# Side-chain changes in a minibinder against a DUF493 protein

The starting design was a 92-residue minibinder of helices and two short strands, set against a DUF493 domain-containing protein from Campylobacterales, possibly one domain of a longer chain.

Target sequence: MCDSNPKQEGKVVNLNDKKLELEYPCNWDYKVIVHKECDIHDIAKCLFGEREHKVTKSKKSKGDKYRSYNVSTLVHNDDDRKEIFEQLKKDENVKMVL

Starting binder: SNSEKKYKKYSEALIKQAKEMLEGEEPEGGYTINFNGIPVPITLSDEMSEEEKKDLAELAKDAIDFIDSMNVPEKNKFALKIILREIIRKLQ

This is the structural model for those sequences.
């Protein structure tokens, strides 16, 4: 076990430290930003399969390179919510997840 | 209304804190934002083209609207939006 978090060797400044406590299960929205030519429905299908979810295009997504989508699903606990975030983030076609 | 007065006091403190952290040299490990329980690393020292700045500005506006729609406490939304706006200001 690490004695005092040795994995944080460089200086890291947390710009906010507001904790979040959620009551699970709850519906959770992810903001997913992809390159303009990507098919968000393919990404969601690969991630969720049979899991119920909703994909909504942002009305203000009009940039030359990117498109913004909201991807919603029922999440069961912190691990579930964070795992979905990590899987979205890992996708090559995903520029950013919030 | 009273909501603006309530948020003004809280926002002034957060804006001051964010400005002080961002005005200095970027720390060696960079910054993080606690985005709804997920620490998101951010590096602000990179140079960006004018087109990248325009794209990010539009995405940032969309992200701020998205934060308003989230099912989280209002204080968390407010804090995230303030930090995002200050980051955008630093990037130009």
């Amino acid at each position: 076990m690490c004695d005092s978090n040795p994995k944080q060797e460089g200086k890291v400044v947390n710009l906010n430290d507001k904790k979040l406590e959620l009551e699970y299960p709850c519906n959770w929205d992810y903001k997913v930003i992809v390159h303009k030519e990507c098919d968000i429905h393919d990404i969601a299908k690969c991630l969720f399969g049979e899991r119920e979810h909703k994909v909504t295009k942002s009305k203000k997504s009009k940039g030359d390179k990117y498109r913004s989508y909201n991807v919603s699903t029922l999440v069961h606990n912190d691990d579930d919510r964070k795992e979905i975030f990590e899987q979205l983030k890992k996708d090559e076609n995903v520029k950013m997840v919030l | 209304s009273n909501s603006e007065k309530k948020y003004k006091k809280y926002s002034e403190a957060l804006i001051k804190q964010a400005k002080e952290m961002l005005e200095g040299e970027e720390p060696e490990g960079g910054y993080t934002i606690n985005f709804n329980g997920i620490p998101v690393p951010i590096t602000l020292s990179d140079e960006m083209s004018e087109e990248e700045k325009k794209d990010l500005a539009e995405l940032a506006k969309d992200a701020i609207d998205f934060i308003d729609s989230m099912n989280v406490p209002e204080k968390n939304k407010f804090a995230l939006k303030i930090i995002l706006r200050e980051i955008i200001r630093k990037l130009q």

Binder helix 3 lay across the target's sheet, with Leu59 on target Ile33 and Tyr66, and Phe66 on target Asp29, Tyr30, Lys31 and Asn70. Binder Gly30 and Thr32 formed backbone hydrogen bonds with target Lys11 and Val13.

All structures, and every verdict on whether binding rose, fell or held, were computed rather than measured. Each variant was compared with the parent, meaning the best design up to that point.

## L22H + N71S

L22H + N71S was predicted to be deleterious. Binder Leu22, in helix 2, had no stable target contact, and loop residue Asn71 only grazed target Leu22 and Trp28. The variant could not be placed reliably, so the cause remained unclear.

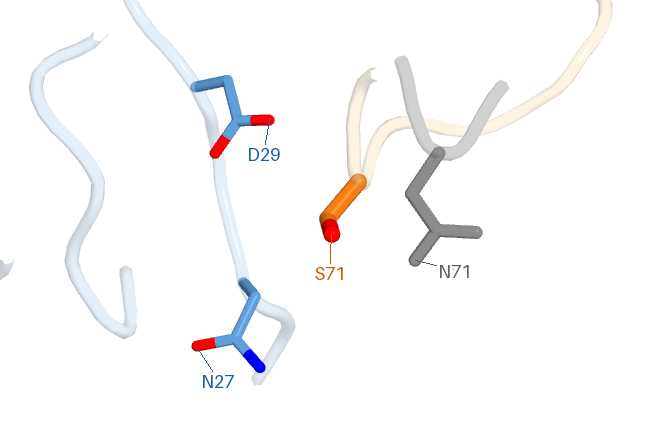
N71S near target Asn27 and Asp29, with the old side chain gray, the new one orange and target residues blue. In every panel, a dashed line is a polar contact in that particular model; some don't hold up in repeat predictions, and the text doesn't count them.

## P27S + Y31D

The model rated P27S + Y31D neutral. Serine gave up the packing of binder loop residue Pro27 on target Lys11, while position 31 in strand 1 had no lasting contact either way. The binder shifted, trading strand 1 contacts for helix 3 packing on target Ile33 and Ser68, which may have compensated.

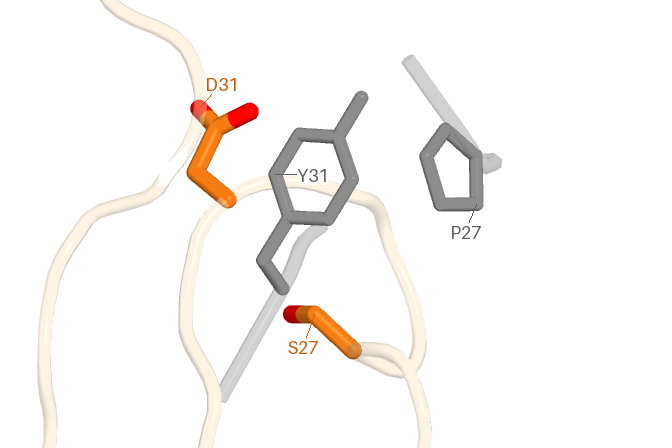
P27S + Y31D, with the old binder laid onto the new pose and no target residue near enough to draw.

## L22F + F35S

L22F + F35S was far less likely to bind, by the model. Neither original residue touched the target consistently, yet the variant had no dependable pose. Replacing strand 1's Phe35 with a small polar residue, or enlarging Leu22, may have disturbed the binder's own packing.

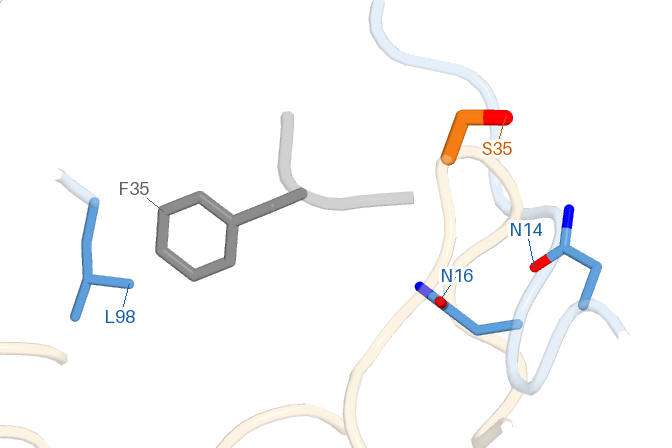
F35S laid onto the parent's pose, near target Asn14, Asn16 and Leu98.

## V40A + K75E

V40A + K75E was computed to be favorable and became the parent. Neither position had held a steady contact, but now Ala40 in strand 2 brushed target Phe85, and Glu75 in helix 4 formed a salt bridge with target Lys18. Charge complementarity is a plausible reason, although neither change was tried alone.

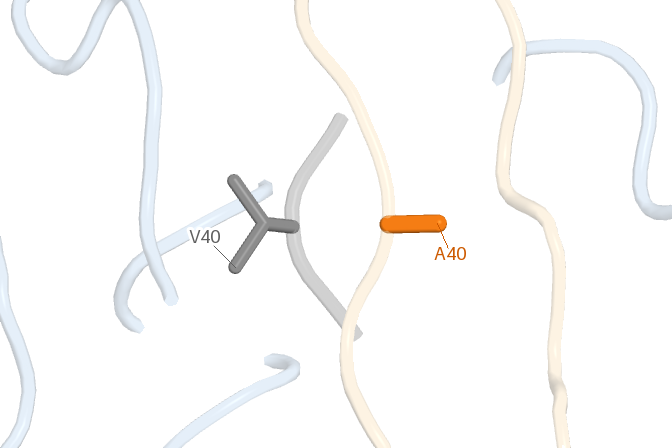
V40A, with the old binder laid onto the new pose and no target residue within drawing range.

## Y10F + F66Y

By the score, Y10F + F66Y was far inferior. Binder Tyr10, in helix 2, had only skimmed target Leu15, whereas Phe66 rested on target Asp29, Tyr30, Lys31 and Leu98. No reliable pose emerged. Burying a hydroxyl at position 66 could be costly, but removing one at position 10 may also have mattered.

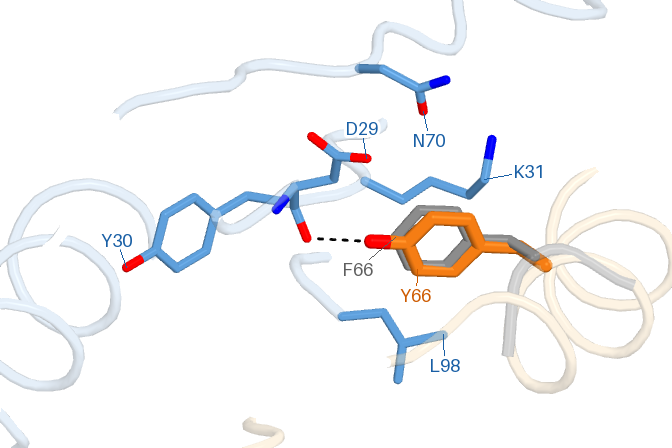
F66Y beside target Asp29, Tyr30, Lys31, Asn70 and Leu98.

## N76D + L80F

N76D + L80F, both in helix 4, was computed to be unfavorable. Position 76 exchanged a faint contact with target Leu20 for faint ones with Asn16 and Lys18. Phe80 reached target Leu98, which the leucine had not, but packing on target Lys11 and Ser61 was lost elsewhere, perhaps outweighing that gain.

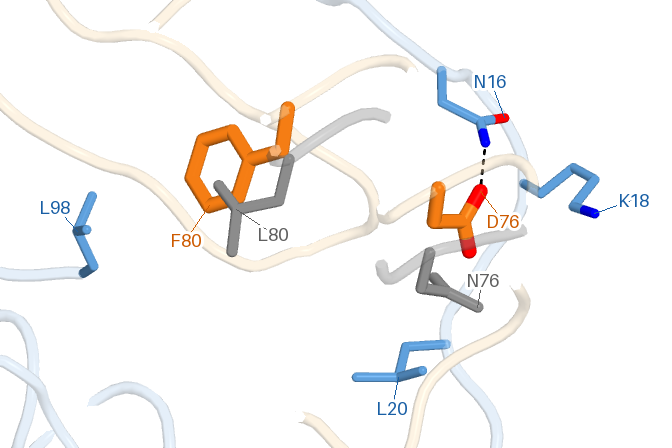
N76D + L80F with target Asn16, Lys18, Leu20 and Leu98.

## G29Y + F35V

G29Y + F35V was superior by the score and was carried forward. Binder loop residue Gly29 had grazed target Gln8 and Gly10, while the tyrosine packed against target Val12. Position 35, which in this parent lay on target Leu15, now lightly touched Leu20 and Arg81. The pose moved, bringing binder Tyr31, Asn34 and Asn36 onto the target, so the benefit may have come from reseating strand 1.

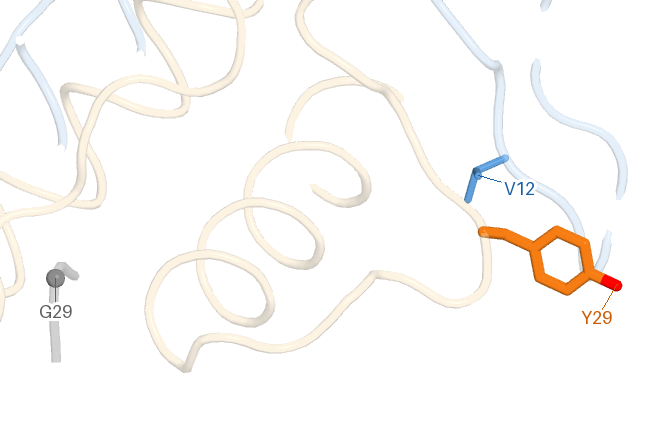
G29Y beside target Val12, with the old binder laid onto the new pose.

## V35N + E52F

The prediction for V35N + E52F was strongly deleterious. Binder Val35 had made only marginal contacts, and Glu52 in helix 3 had leaned on target Lys65. The variant could not be positioned with confidence. As with F35S, a polar residue at 35 may have weakened the fold, though both came with a second change.

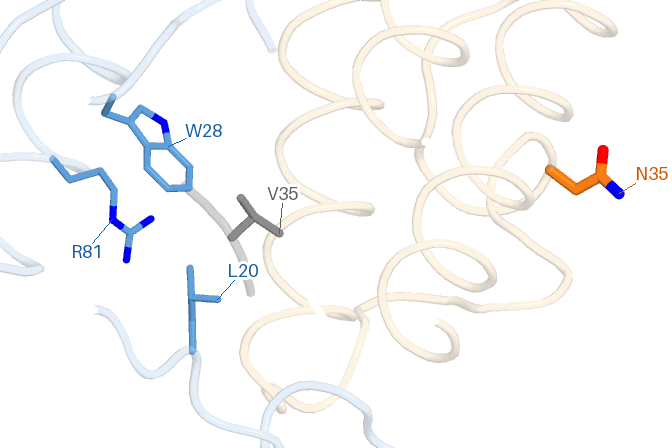
V35N laid onto the parent's pose, near target Leu20, Trp28 and Arg81.

## E58A + I87L

E58A + I87L was less likely to bind, by the model. Binder Glu58, in helix 3, had packed against target Ser61 and Lys62 and hydrogen-bonded to the latter's backbone. Alanine did neither. Position 87 in helix 4 just reached target Met96 either way, making the lost loop contact the likelier cause.

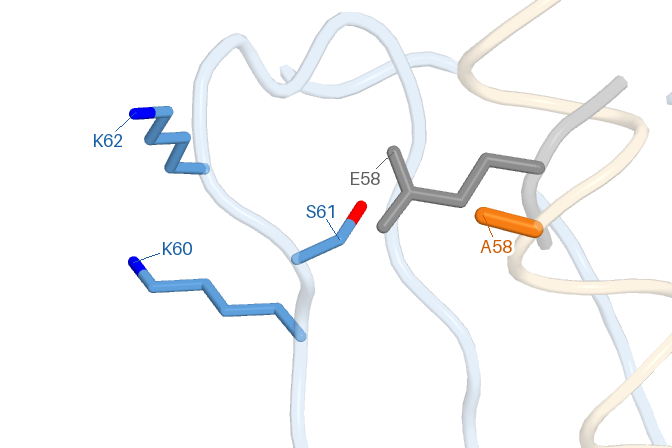
E58A beside target Lys60, Ser61 and Lys62.

## Y29T

Y29T was predicted to be neutral, and the parent stayed. Threonine lost the tyrosine's packing on target Val12, suggesting that this aromatic contact was dispensable.

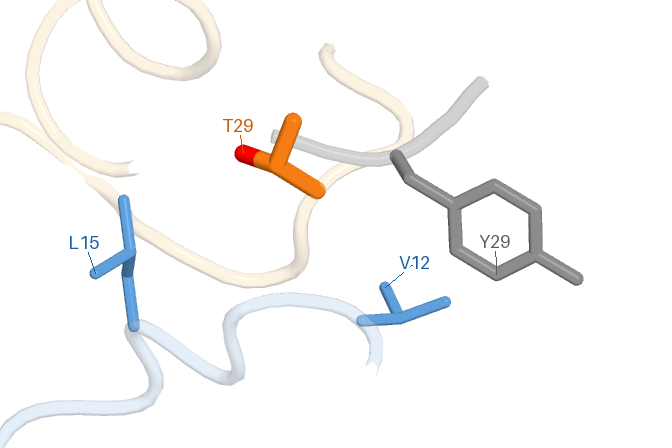
Y29T near target Val12 and Leu15.

## D55P + E58L

D55P + E58L was computed to be highly unfavorable. Binder Asp55, in helix 3, had hydrogen-bonded to target Ser61 and the backbone of Gly63, Asp64 and Lys65, while binder Glu58 held the same loop. The variant had no trustworthy pose. Neither new side chain can make those bonds, and proline may also have distorted the helix.

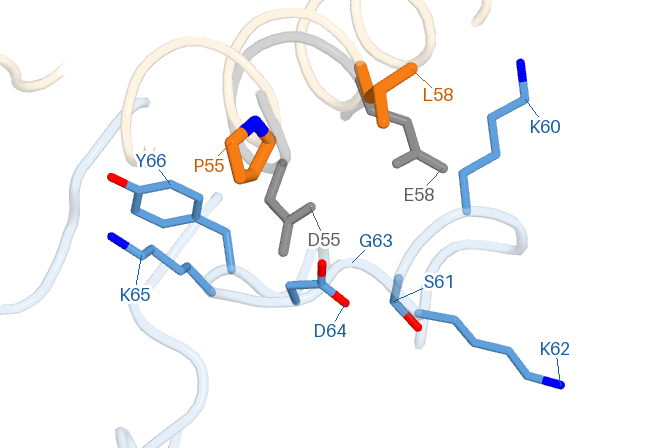
D55P + E58L against target residues Lys60 through Tyr66.

## F66E

On its own, F66E made the design much less likely to bind, by the model. The glutamate formed a salt bridge with target Lys31 and a hydrogen bond with Ser58, but the ring's packing on the target's sheet vanished and the pose shifted. Polar contacts apparently could not replace that broad nonpolar surface.

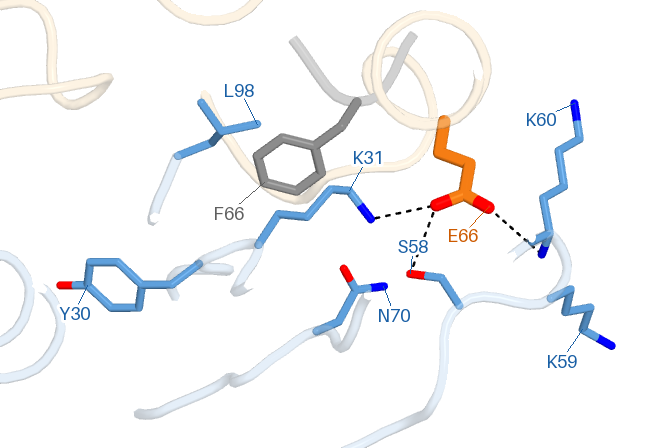
F66E among target Tyr30, Lys31, Ser58, Asn70 and Leu98.

## P41S

P41S was predicted to be strongly beneficial and became the parent. Binder Pro41, in strand 2, had scarcely reached target Lys89 and Lys95. Serine packed against target Lys89 and formed a backbone hydrogen bond with Val97. Proline lacks an amide hydrogen, so restoring one probably allowed the strands to pair. The binder also resettled, with Met21, Pro27 and Gly30 engaging target Lys11.

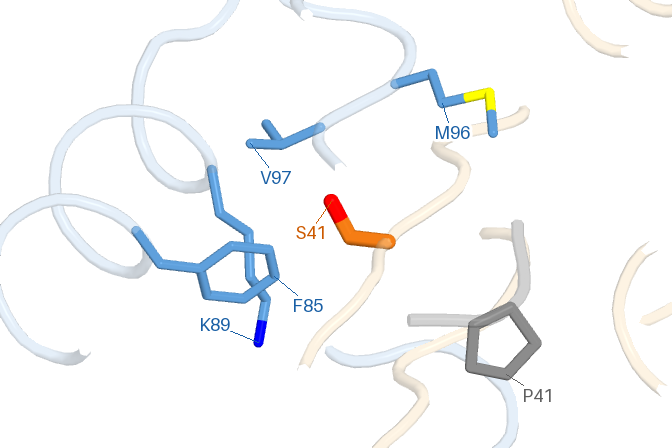
P41S with target Phe85, Lys89, Met96 and Val97, the old binder laid onto the new pose.

## E52G

By the score, E52G was level with the parent and was not kept. Binder Glu52 had rested on target Lys65, whereas glycine only grazed Lys65 and Tyr66. That packing seemingly contributed little.

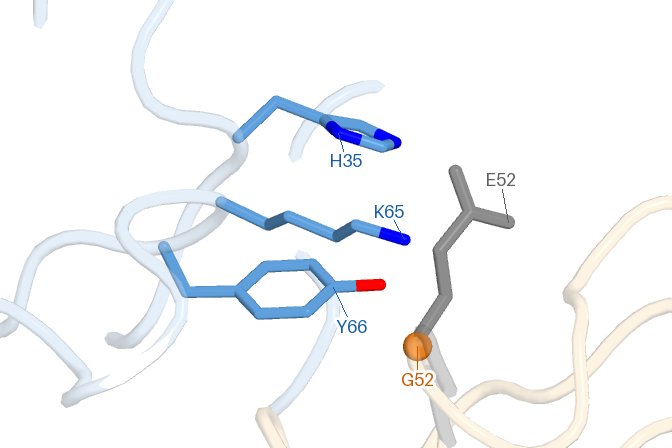
E52G near target His35, Lys65 and Tyr66.

## I83V

I83V, in helix 4, left predicted binding essentially unchanged, and the parent stood. The shorter side chain drew back from target Val13, while binder Met21 gained packing there, possibly making up the difference.

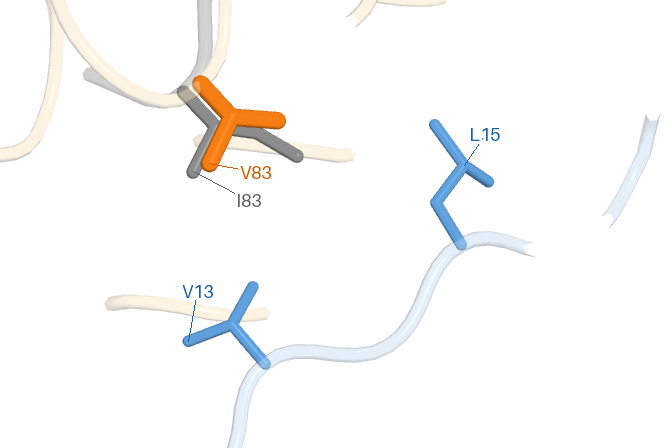
I83V near target Val13 and Leu15.

## A40Y + D55Y

A40Y + D55Y was inferior by the score. Binder Tyr40 packed against target Met96 and Leu98, where alanine had made only light contacts. Binder Tyr55 lay on target Lys65 and Tyr66 but lost the aspartate's hydrogen bonds to the loop. The added bulk probably failed to repay that loss, although the changes were not separated.

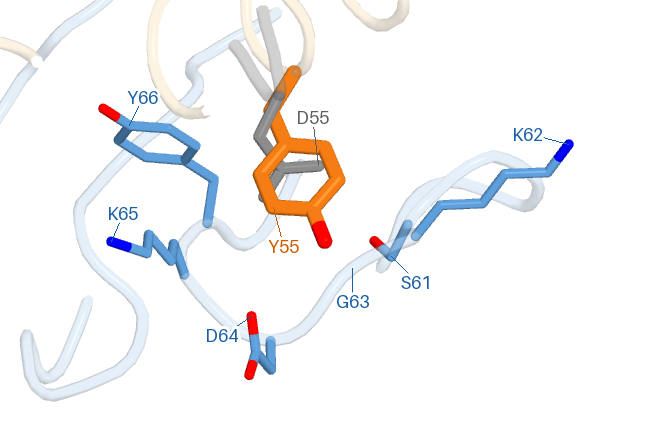
D55Y against target residues Ser61 through Tyr66.

## T32F + N34Q

The model found T32F + N34Q neutral, so neither change was retained. Both strand 1 positions kept their backbone bonds to the target. Phe32 traded hydrogen bonds with target Glu9 and Lys89 for packing on Phe85 and Lys89, and Gln34 lost a bond to target Asn14. Backbone pairing seemed to matter more here than side-chain identity.

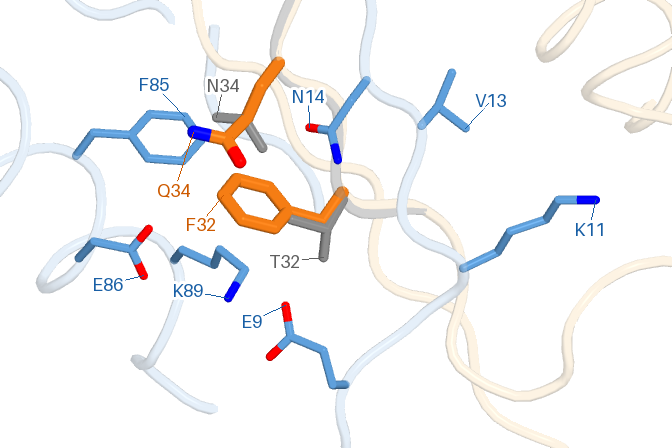
T32F + N34Q with target Glu9, Lys11, Val13, Asn14, Phe85 and Lys89.

## G29Y + F35V + V40A + P41S + K75E

The best design overall carried these five changes. It was far superior to the start by the score, and its interface was predicted with confidence.

Final binder: SNSEKKYKKYSEALIKQAKEMLEGEEPEYGYTINVNGIPASITLSDEMSEEEKKDLAELAKDAIDFIDSMNVPEENKFALKIILREIIRKLQ

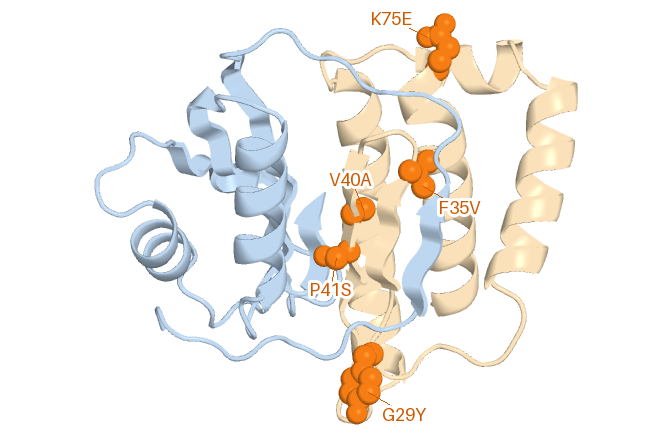
The final complex, with the target pale blue, the binder pale orange and side chains that differ from the start as orange spheres.

## What this target wants from a binder

The predictions favored backbone pairing at two sites. Binder positions 30, 32, 34 and 36 paired along target Lys11, Val13 and Leu15, while positions 41 and 43 paired with target Val97 and Lys95. Serine in place of proline at 41 gave the clearest single gain.

On binder helix 3, they favored phenylalanine at 66 against the target's sheet, and hydrogen-bonding carboxylates at 55 and probably 58 for the target's Ser61 to Lys65 loop. Binder Leu59 also packed broadly but was never varied. A hydrophobic residue at 35 and glutamate at 75 looked useful, though only paired changes supported them. Binder positions 29, 32, 34, 52 and 83 tolerated the substitutions tried.

By the model, the things to avoid were proline where a strand must pair, a negative charge at 66, and probably any exchange of the loop-binding acids for side chains that only pack.